User: The target is a putative gamma-glutamylcyclotransferase from Methanocella sp. CWC-04.

Target sequence: MEILNTNSNFLSPVMEKSYNLFSYGTLMEEACVKEVIGRVPEMKPALVEGFHRFFDTDIGYYSARMETGVSIEGVLLMGLSDNEINSLDEYEGVRYGIYERAGVKARIVENGMVVDAFIYVKGKKRFIRH

Starting minibinder: NEEDEEVLLVFFIVEKDEEEDIWNLYINIFSEDGDPIQIEEEFETLEEAFERIRDYIEEVEEEAKVELRPGENDPEEGRYAFELVVTYELEQ

Computed backbone of the complex, before any changes:
Amino acid sequence: MEILNTNSNFLSPVMEKSYNLFSYGTLMEEACVKEVIGRVPEMKPALVEGFHRFFDTDIGYYSARMETGVSIEGVLLMGLSDNEINSLDEYEGVRYGIYERAGVKARIVENGMVVDAFIYVKGKKRFIRH
Amino acid sequence: NEEDEEVLLVFFIVEKDEEEDIWNLYINIFSEDGDPIQIEEEFETLEEAFERIRDYIEEVEEEAKVELRPGENDPEEGRYAFELVVTYELEQ
Repeated sequence: MEILNTNSNFLSPVMEKSYNLFSYGTLMEEACVKEVIGRVPEMKPALVEGFHRFFDTDIGYYSARMETGVSIEGVLLMGLSDNEINSLDEYEGVRYGIYERAGVKARIVENGMVVDAFIYVKGKKRFIRH
Repeated sequence: NEEDEEVLLVFFIVEKDEEEDIWNLYINIFSEDGDPIQIEEEFETLEEAFERIRDYIEEVEEEAKVELRPGENDPEEGRYAFELVVTYELEQ
């Protein structure tokens, strides 16, 4: 008797996705990453061109914004799930407008390979002054 | 738990203004809804700015659960930063 392996996921057309995150701040530290997503993913030194890293006096942390002719050095967190990205969004305060998640190309330092990744950049909310 | 709570993220930034010989304190308040609010105050000394932060936290702690986290400090540049997570329980 041949056993037919019917994949019950036939009705689930969504392909499993894997994401990368480029970090230039607290998420460069393995301990911080483990606390946020519960594990240490593959982490590699990387570079993102066309962004400026600056100390953000609105939040007391470093942030990033687009700027031609400069680059940011950091760490690429690889192979992240949707749930892990959601946890990182919460950590970065995306819901409150602290940071905004954007797409970039990141270059892995050791081999020069370019991959798609997310980056957290300065959020766009404007202050109401007192 | 989460459905009955309101969370604010409060950032304290203390900076030395070398030109005016004062310390600036920024209290930046973010919520899920609406625009963030910035309060700016000036002090003659760093100690006064820190006392103001402590007073803020103590006043808020009377009505909310708080968690204080360090920010990116650079004392050599006259810069200190803190993040306060403020959780209010909403009543029905």

All structures and effects on binding here are a model's predictions, not measurements.

The first round makes F11W, G71F and A81S in the binder. Phe11 packs against target Ile59, Tyr61 and Ile98, Gly71 grazes target Gly60 and Tyr61, and Ala81 rests on that glycine. What happens?

Advisor: The variant ranks far worse, with no reliable placement on the target. Each mutation adds bulk, so crowding is plausible, but none can be singled out.

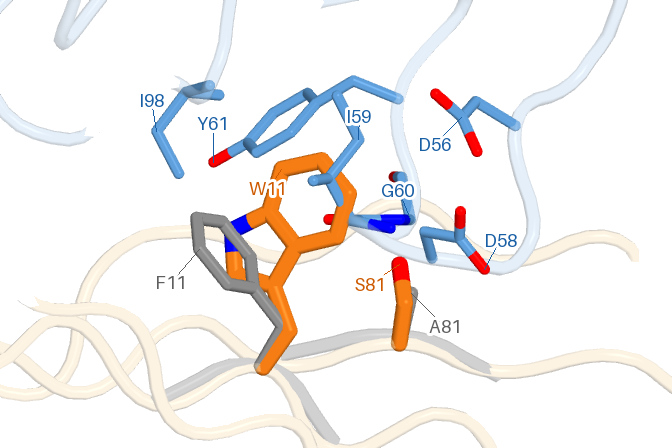
F11W and A81S near target Ile59, Gly60 and Tyr61, with old side chains gray, new ones orange and target residues blue. These views use one predicted model apiece and draw its polar contacts as dashes; the text follows the consensus of the predictions, so the two can differ.

User: What about F11H, E15H and N28T? Besides Phe11's contacts, Glu15 brushes target Thr57, while Asn28 hydrogen-bonds to the target's Asp58 backbone and touches its Phe127.

Advisor: The calculation strongly disfavors them and finds no convincing complex. Histidine may suit the nonpolar patch poorly, or threonine may miss the hydrogen bond.

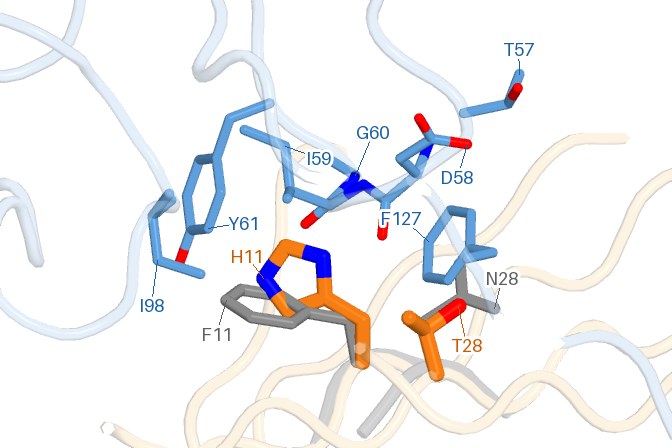
F11H and N28T near target Asp58, Ile59 and Phe127.

User: Next come P36S, Q38E and P75E. Pro36 lies against target Lys125, Arg126 and Phe127 and bonds backbone to backbone with target Ile128. Gln38 touches the same phenylalanine, and Pro75 has no stable contact.

Advisor: Binding is far less likely, by the model, and the pose is uncertain. Removing prolines could loosen the binder's loops, though Q38E may also contribute.

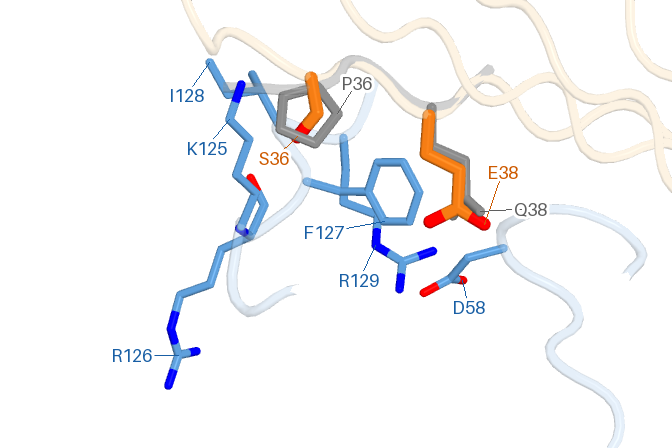
P36S and Q38E near target Lys125, Phe127 and Ile128.

User: And N1S? Asn1 has no lasting contact with the target.

Advisor: It ranks worse. Ser1 makes none either, yet binder Pro70 loses its backbone hydrogen bond to target Tyr61, Glu72 loses its own to target Gly60, and Ala81 leaves that glycine. Nothing local explains this.

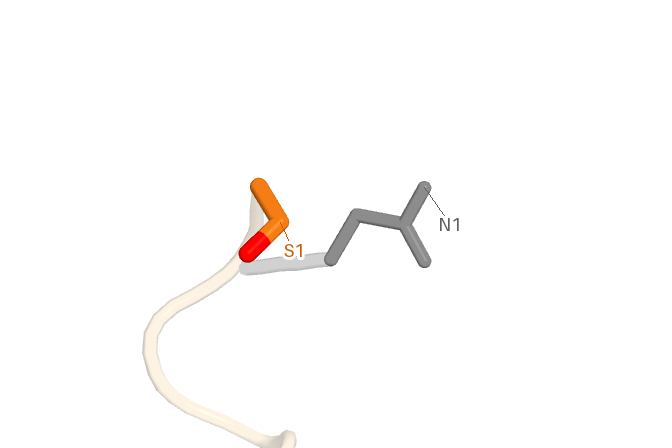
N1S, with no target residue close enough to draw.

User: How do I39Y, E72M and E83F fare? Ile39 has no steady partner. Glu72 packs on target Phe55, Tyr61 and Tyr62 and shares a backbone bond with target Gly60. Glu83 touches and hydrogen-bonds to target Tyr61.

Advisor: They are predicted to be harmless but no improvement, so the parent stays. Tyr39 reaches target His130, Met72 keeps everything except target Phe55, and Phe83 packs without the hydrogen bond. Binder Phe11 loses target Tyr61. Gains and losses may cancel.

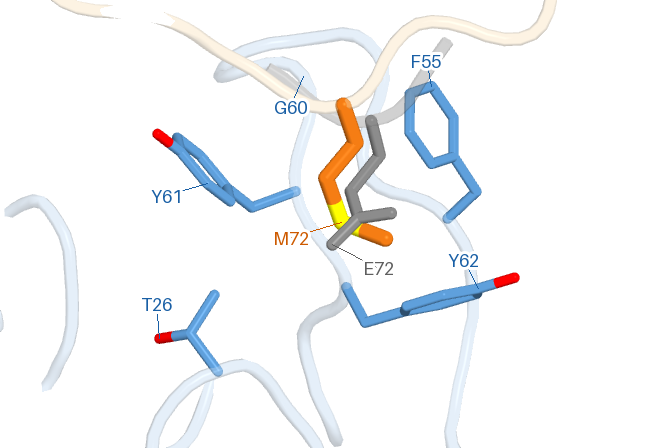
E72M near target Phe55, Gly60, Tyr61 and Tyr62.

User: Consider L9R, R79N and E83R. Leu9 sits against target Tyr96 and Ile98, Arg79 against target Phe55, and Glu83 bonds to target Tyr61.

Advisor: The calculation disfavors this set. Arg9 retains the packing, adding a salt bridge to target Glu90 and hydrogen bonds to the backbone there and at Tyr91. Binder Ile13 also gains target Asp58. However, Asn79 loses its contact, Arg83 only packs, and binder Ser31 and Glu32 let go of target Lys125 and Arg95, respectively. These losses apparently outweigh the gains.

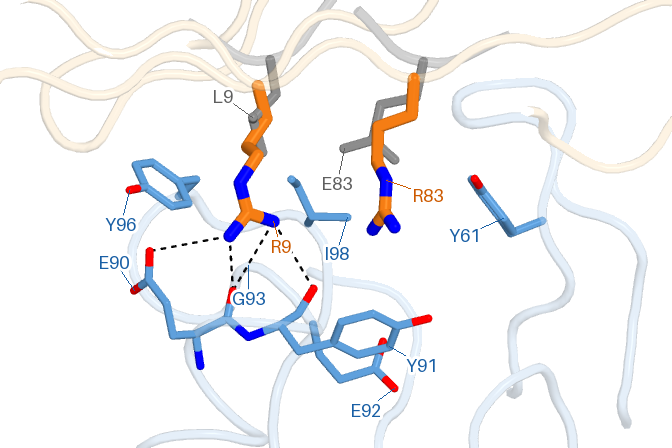
L9R and E83R near target Tyr61, Glu90 and Tyr96.

User: What of L9H, F30Y and E72N? Leu9 and Glu72 have the contacts already described, and Phe30 packs on target Ile59, Ile98 and Phe127.

Advisor: This ranks better and becomes the parent. His9 and Tyr30 keep their predecessors' partners, while Asn72 touches target Phe55 and hydrogen-bonds to the target's Gly60 backbone. Binder Ile13 gains target Asp58, and Ala81 loses target Gly60. Rings with polar groups may suit partly exposed sites, but the contacts don't reveal which mutation helps.

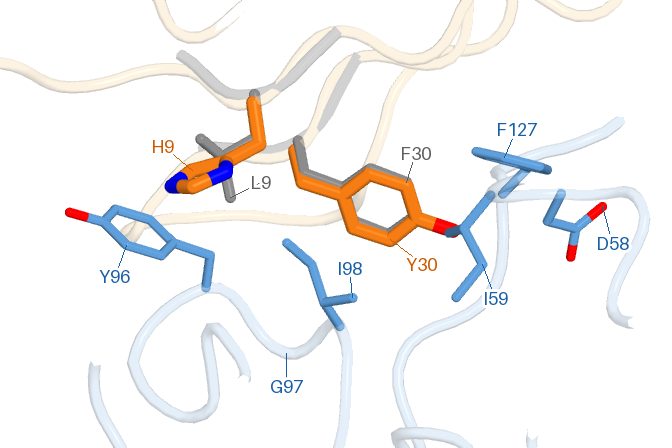
F30Y and L9H near target Ile59, Tyr96, Ile98 and Phe127.

User: Now N28Y alone, replacing the asparagine that bonds to target Asp58 and touches target Phe127?

Advisor: It is predicted to be very harmful, leaving no trustworthy pose. A bulky ring probably cannot reproduce the small amide's backbone hydrogen bond.

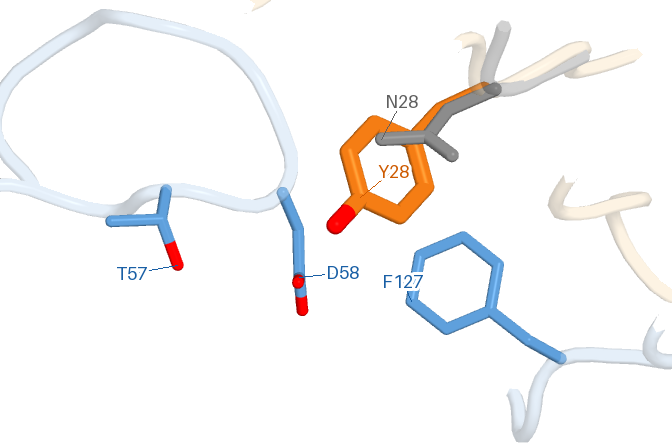
N28Y near target Thr57, Asp58 and Phe127.

User: And F11K, E15F and N28R? The old residues meet the target's Ile59, Tyr61 and Ile98 patch, its Thr57 (faintly), and its Asp58 and Phe127, respectively.

Advisor: They rank far worse, with no dependable binding mode. Lysine puts charge on a nonpolar patch and arginine is much longer than asparagine, so either could be responsible.

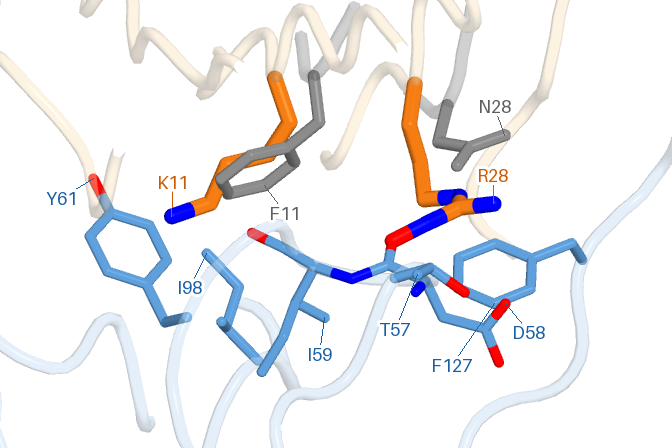
N28R and F11K near target Asp58, Ile59 and Ile98.

User: The next round has F11T, I13L and E83A. Phe11 covers that same patch, Ile13 contacts target Asp58 and Ile59, and Glu83 now only skims target Tyr61.

Advisor: The model finds binding much less likely and cannot settle on a complex. Threonine may leave the patch underfilled, although the other mutations cloud that inference.

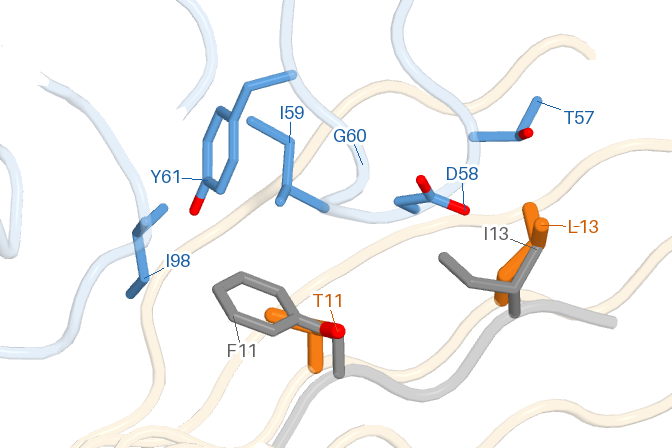
I13L and F11T near target Asp58, Ile59 and Tyr61.

User: What about I13S, N28K and P36E? Ile13 and Asn28 both meet target Asp58, and Pro36 lines target Lys125 through Phe127.

Advisor: These are heavily disfavored, and no clear pose emerges. Placing complementary charges near target Asp58 and Lys125 seemingly cannot replace the original fit.

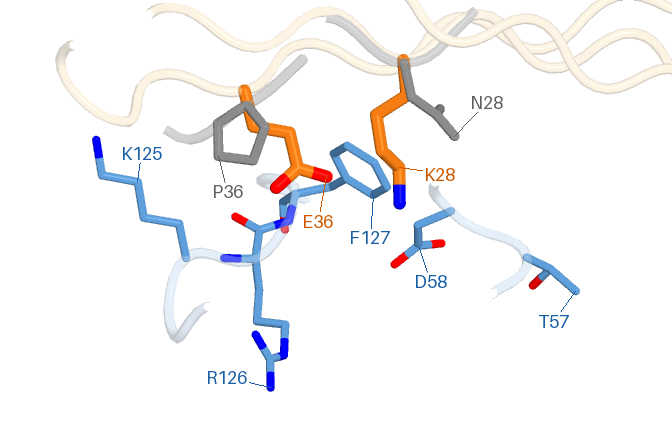
P36E and N28K near target Asp58, Lys125 and Arg126.

User: How about V7A, F11L and Y30H? Val7 touches target Tyr96, while Phe11 and Tyr30 share target Ile59 and Ile98.

Advisor: The design ranks far below the parent, without a credible placement. Every side chain shrinks, which probably strips away too much nonpolar packing.

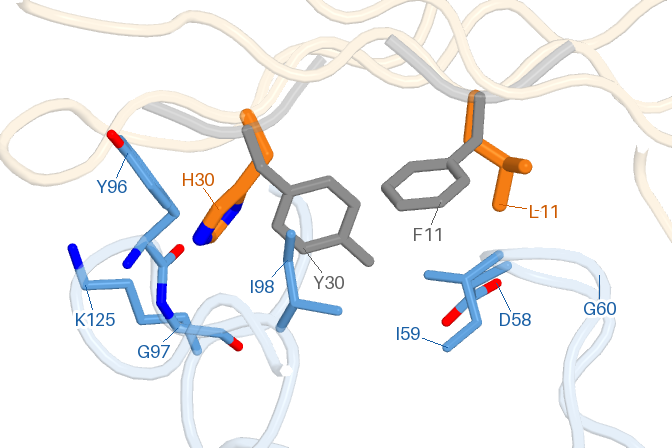
Y30H and F11L near target Ile59, Tyr96 and Ile98.

User: And N72D? Asn72 touches target Phe55 and bonds to the target's Gly60 backbone.

Advisor: The prediction is severe harm, with the pose unresolved. Aspartate cannot donate a side-chain hydrogen bond, but glutamate and methionine are tolerated here without doing so. Perhaps the trouble is a negative charge held close to the target backbone by a short side chain.

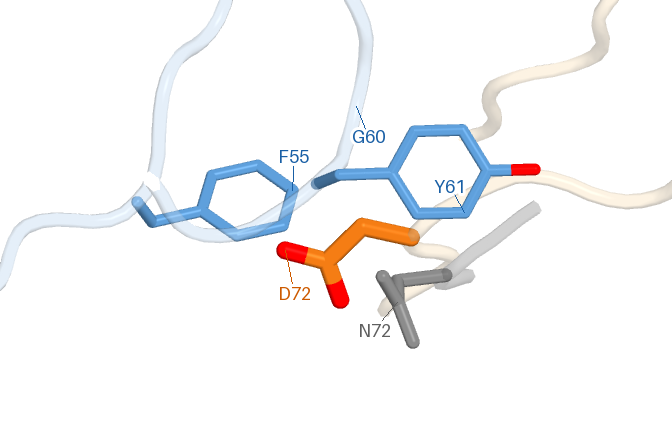
N72D near target Phe55, Gly60 and Tyr61.

User: What does Y26L do? Tyr26 has no consistent target contact.

Advisor: It is predicted to be helpful and is carried forward. Leu26 just grazes target Thr57. Binder Asn72 gains packing on target Tyr61 and Tyr62 but drops its hydrogen bond to target Gly60. Ala81 returns to that glycine, and Ile13 leaves target Asp58. The smaller residue may let the binder settle differently.

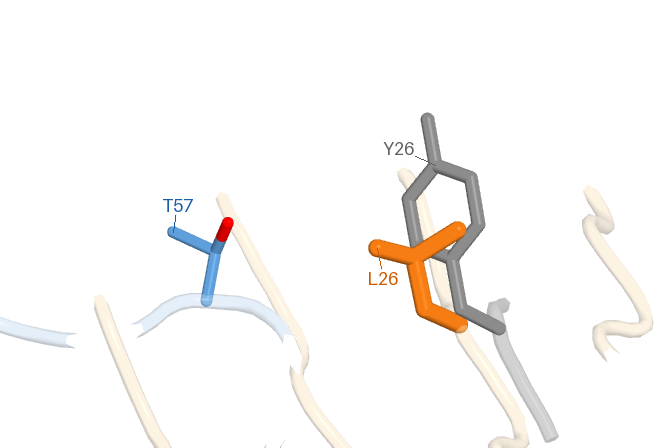
Y26L beside target Thr57.

User: Then N28Q, where Asn28 still holds the target's Asp58 backbone and touches its Phe127?

Advisor: By the model, it is far less likely to bind, and its placement is unreliable. Glutamine offers the same amide one carbon farther out, suggesting that exact reach matters.

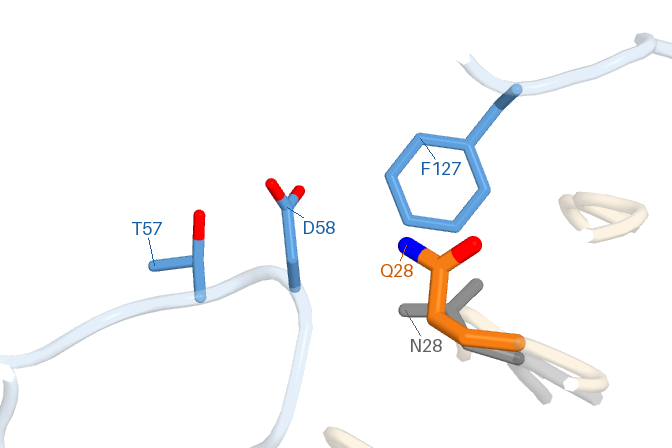
N28Q near target Thr57, Asp58 and Phe127.

User: And D4G, E15L and E83H? Asp4 has no steady contact, Glu15 brushes target Phe55 and Thr57, and Glu83 again packs on and hydrogen-bonds to target Tyr61.

Advisor: The calculation favors them, making this the new parent. Gly4 stays off the interface, Leu15 skims target Thr57, and His83 keeps both interactions with target Tyr61. Shedding negative charge may help, but the contacts change too little to explain the gain.

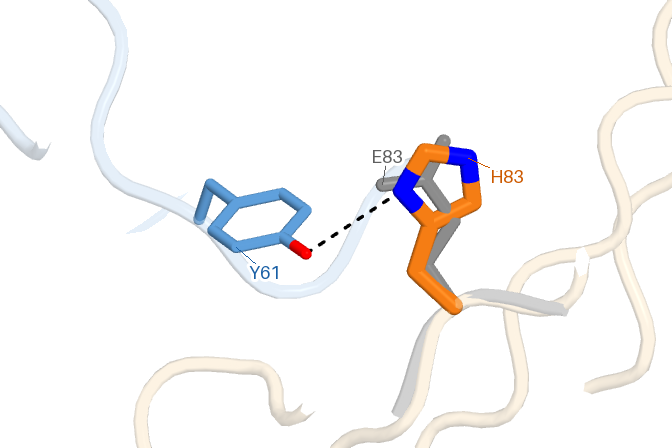
E83H beside target Tyr61.

User: Which design is best overall, and what does this target want?

Advisor: The best carries D4G, L9H, E15L, Y26L, F30Y, E72N and E83H. It ranks far better than the start and has a confidently predicted interface.

Final sequence: NEEGEEVLHVFFIVLKDEEEDIWNLLINIYSEDGDPIQIEEEFETLEEAFERIRDYIEEVEEEAKVELRPGNNDPEEGRYAFHLVVTYELEQ

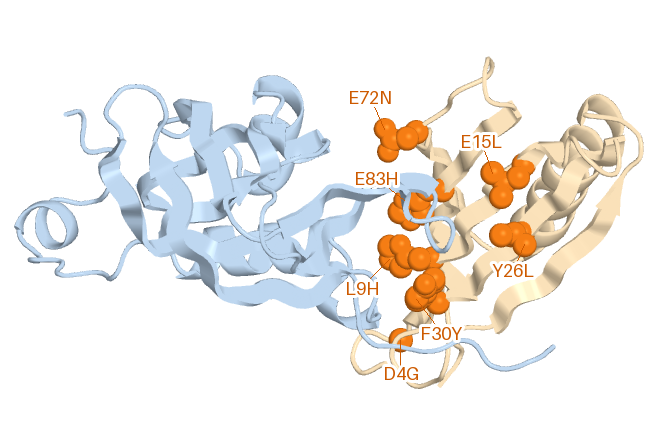
The final complex, with the target pale blue, the binder pale orange and the mutated side chains as orange spheres.

The predictions favor a strand surface that covers the target's Ile59, Tyr61, Tyr96, Ile98 and Phe127, using aromatic binder residues at 11 and 30, flanked by Val7, His9 and Ile13. Every variant replacing Phe11 ranks far worse, though it never changes alone. The clearest preference is binder Asn28, whose short amide reaches the target's Asp58 backbone and for which even glutamine is no substitute.

On one side, the binder loop from Ser31 to Pro36 makes backbone hydrogen bonds to target Lys125 and Ile128, and its Glu32 pairs with target Arg95. Keeping the proline looks prudent. On the other, binder Pro70, Asn72, Arg79, Ala81 and His83 meet the target's Phe55 and Gly60 through Tyr62, with position 83 supplying both packing and a hydrogen bond. At the edge, leucine is favored over tyrosine at binder position 26.

The predictions argue against longer or bulkier residues at 28, aspartate at 72, shrinking the central nonpolar side chains together, and adding charged pairs at the expense of existing contacts.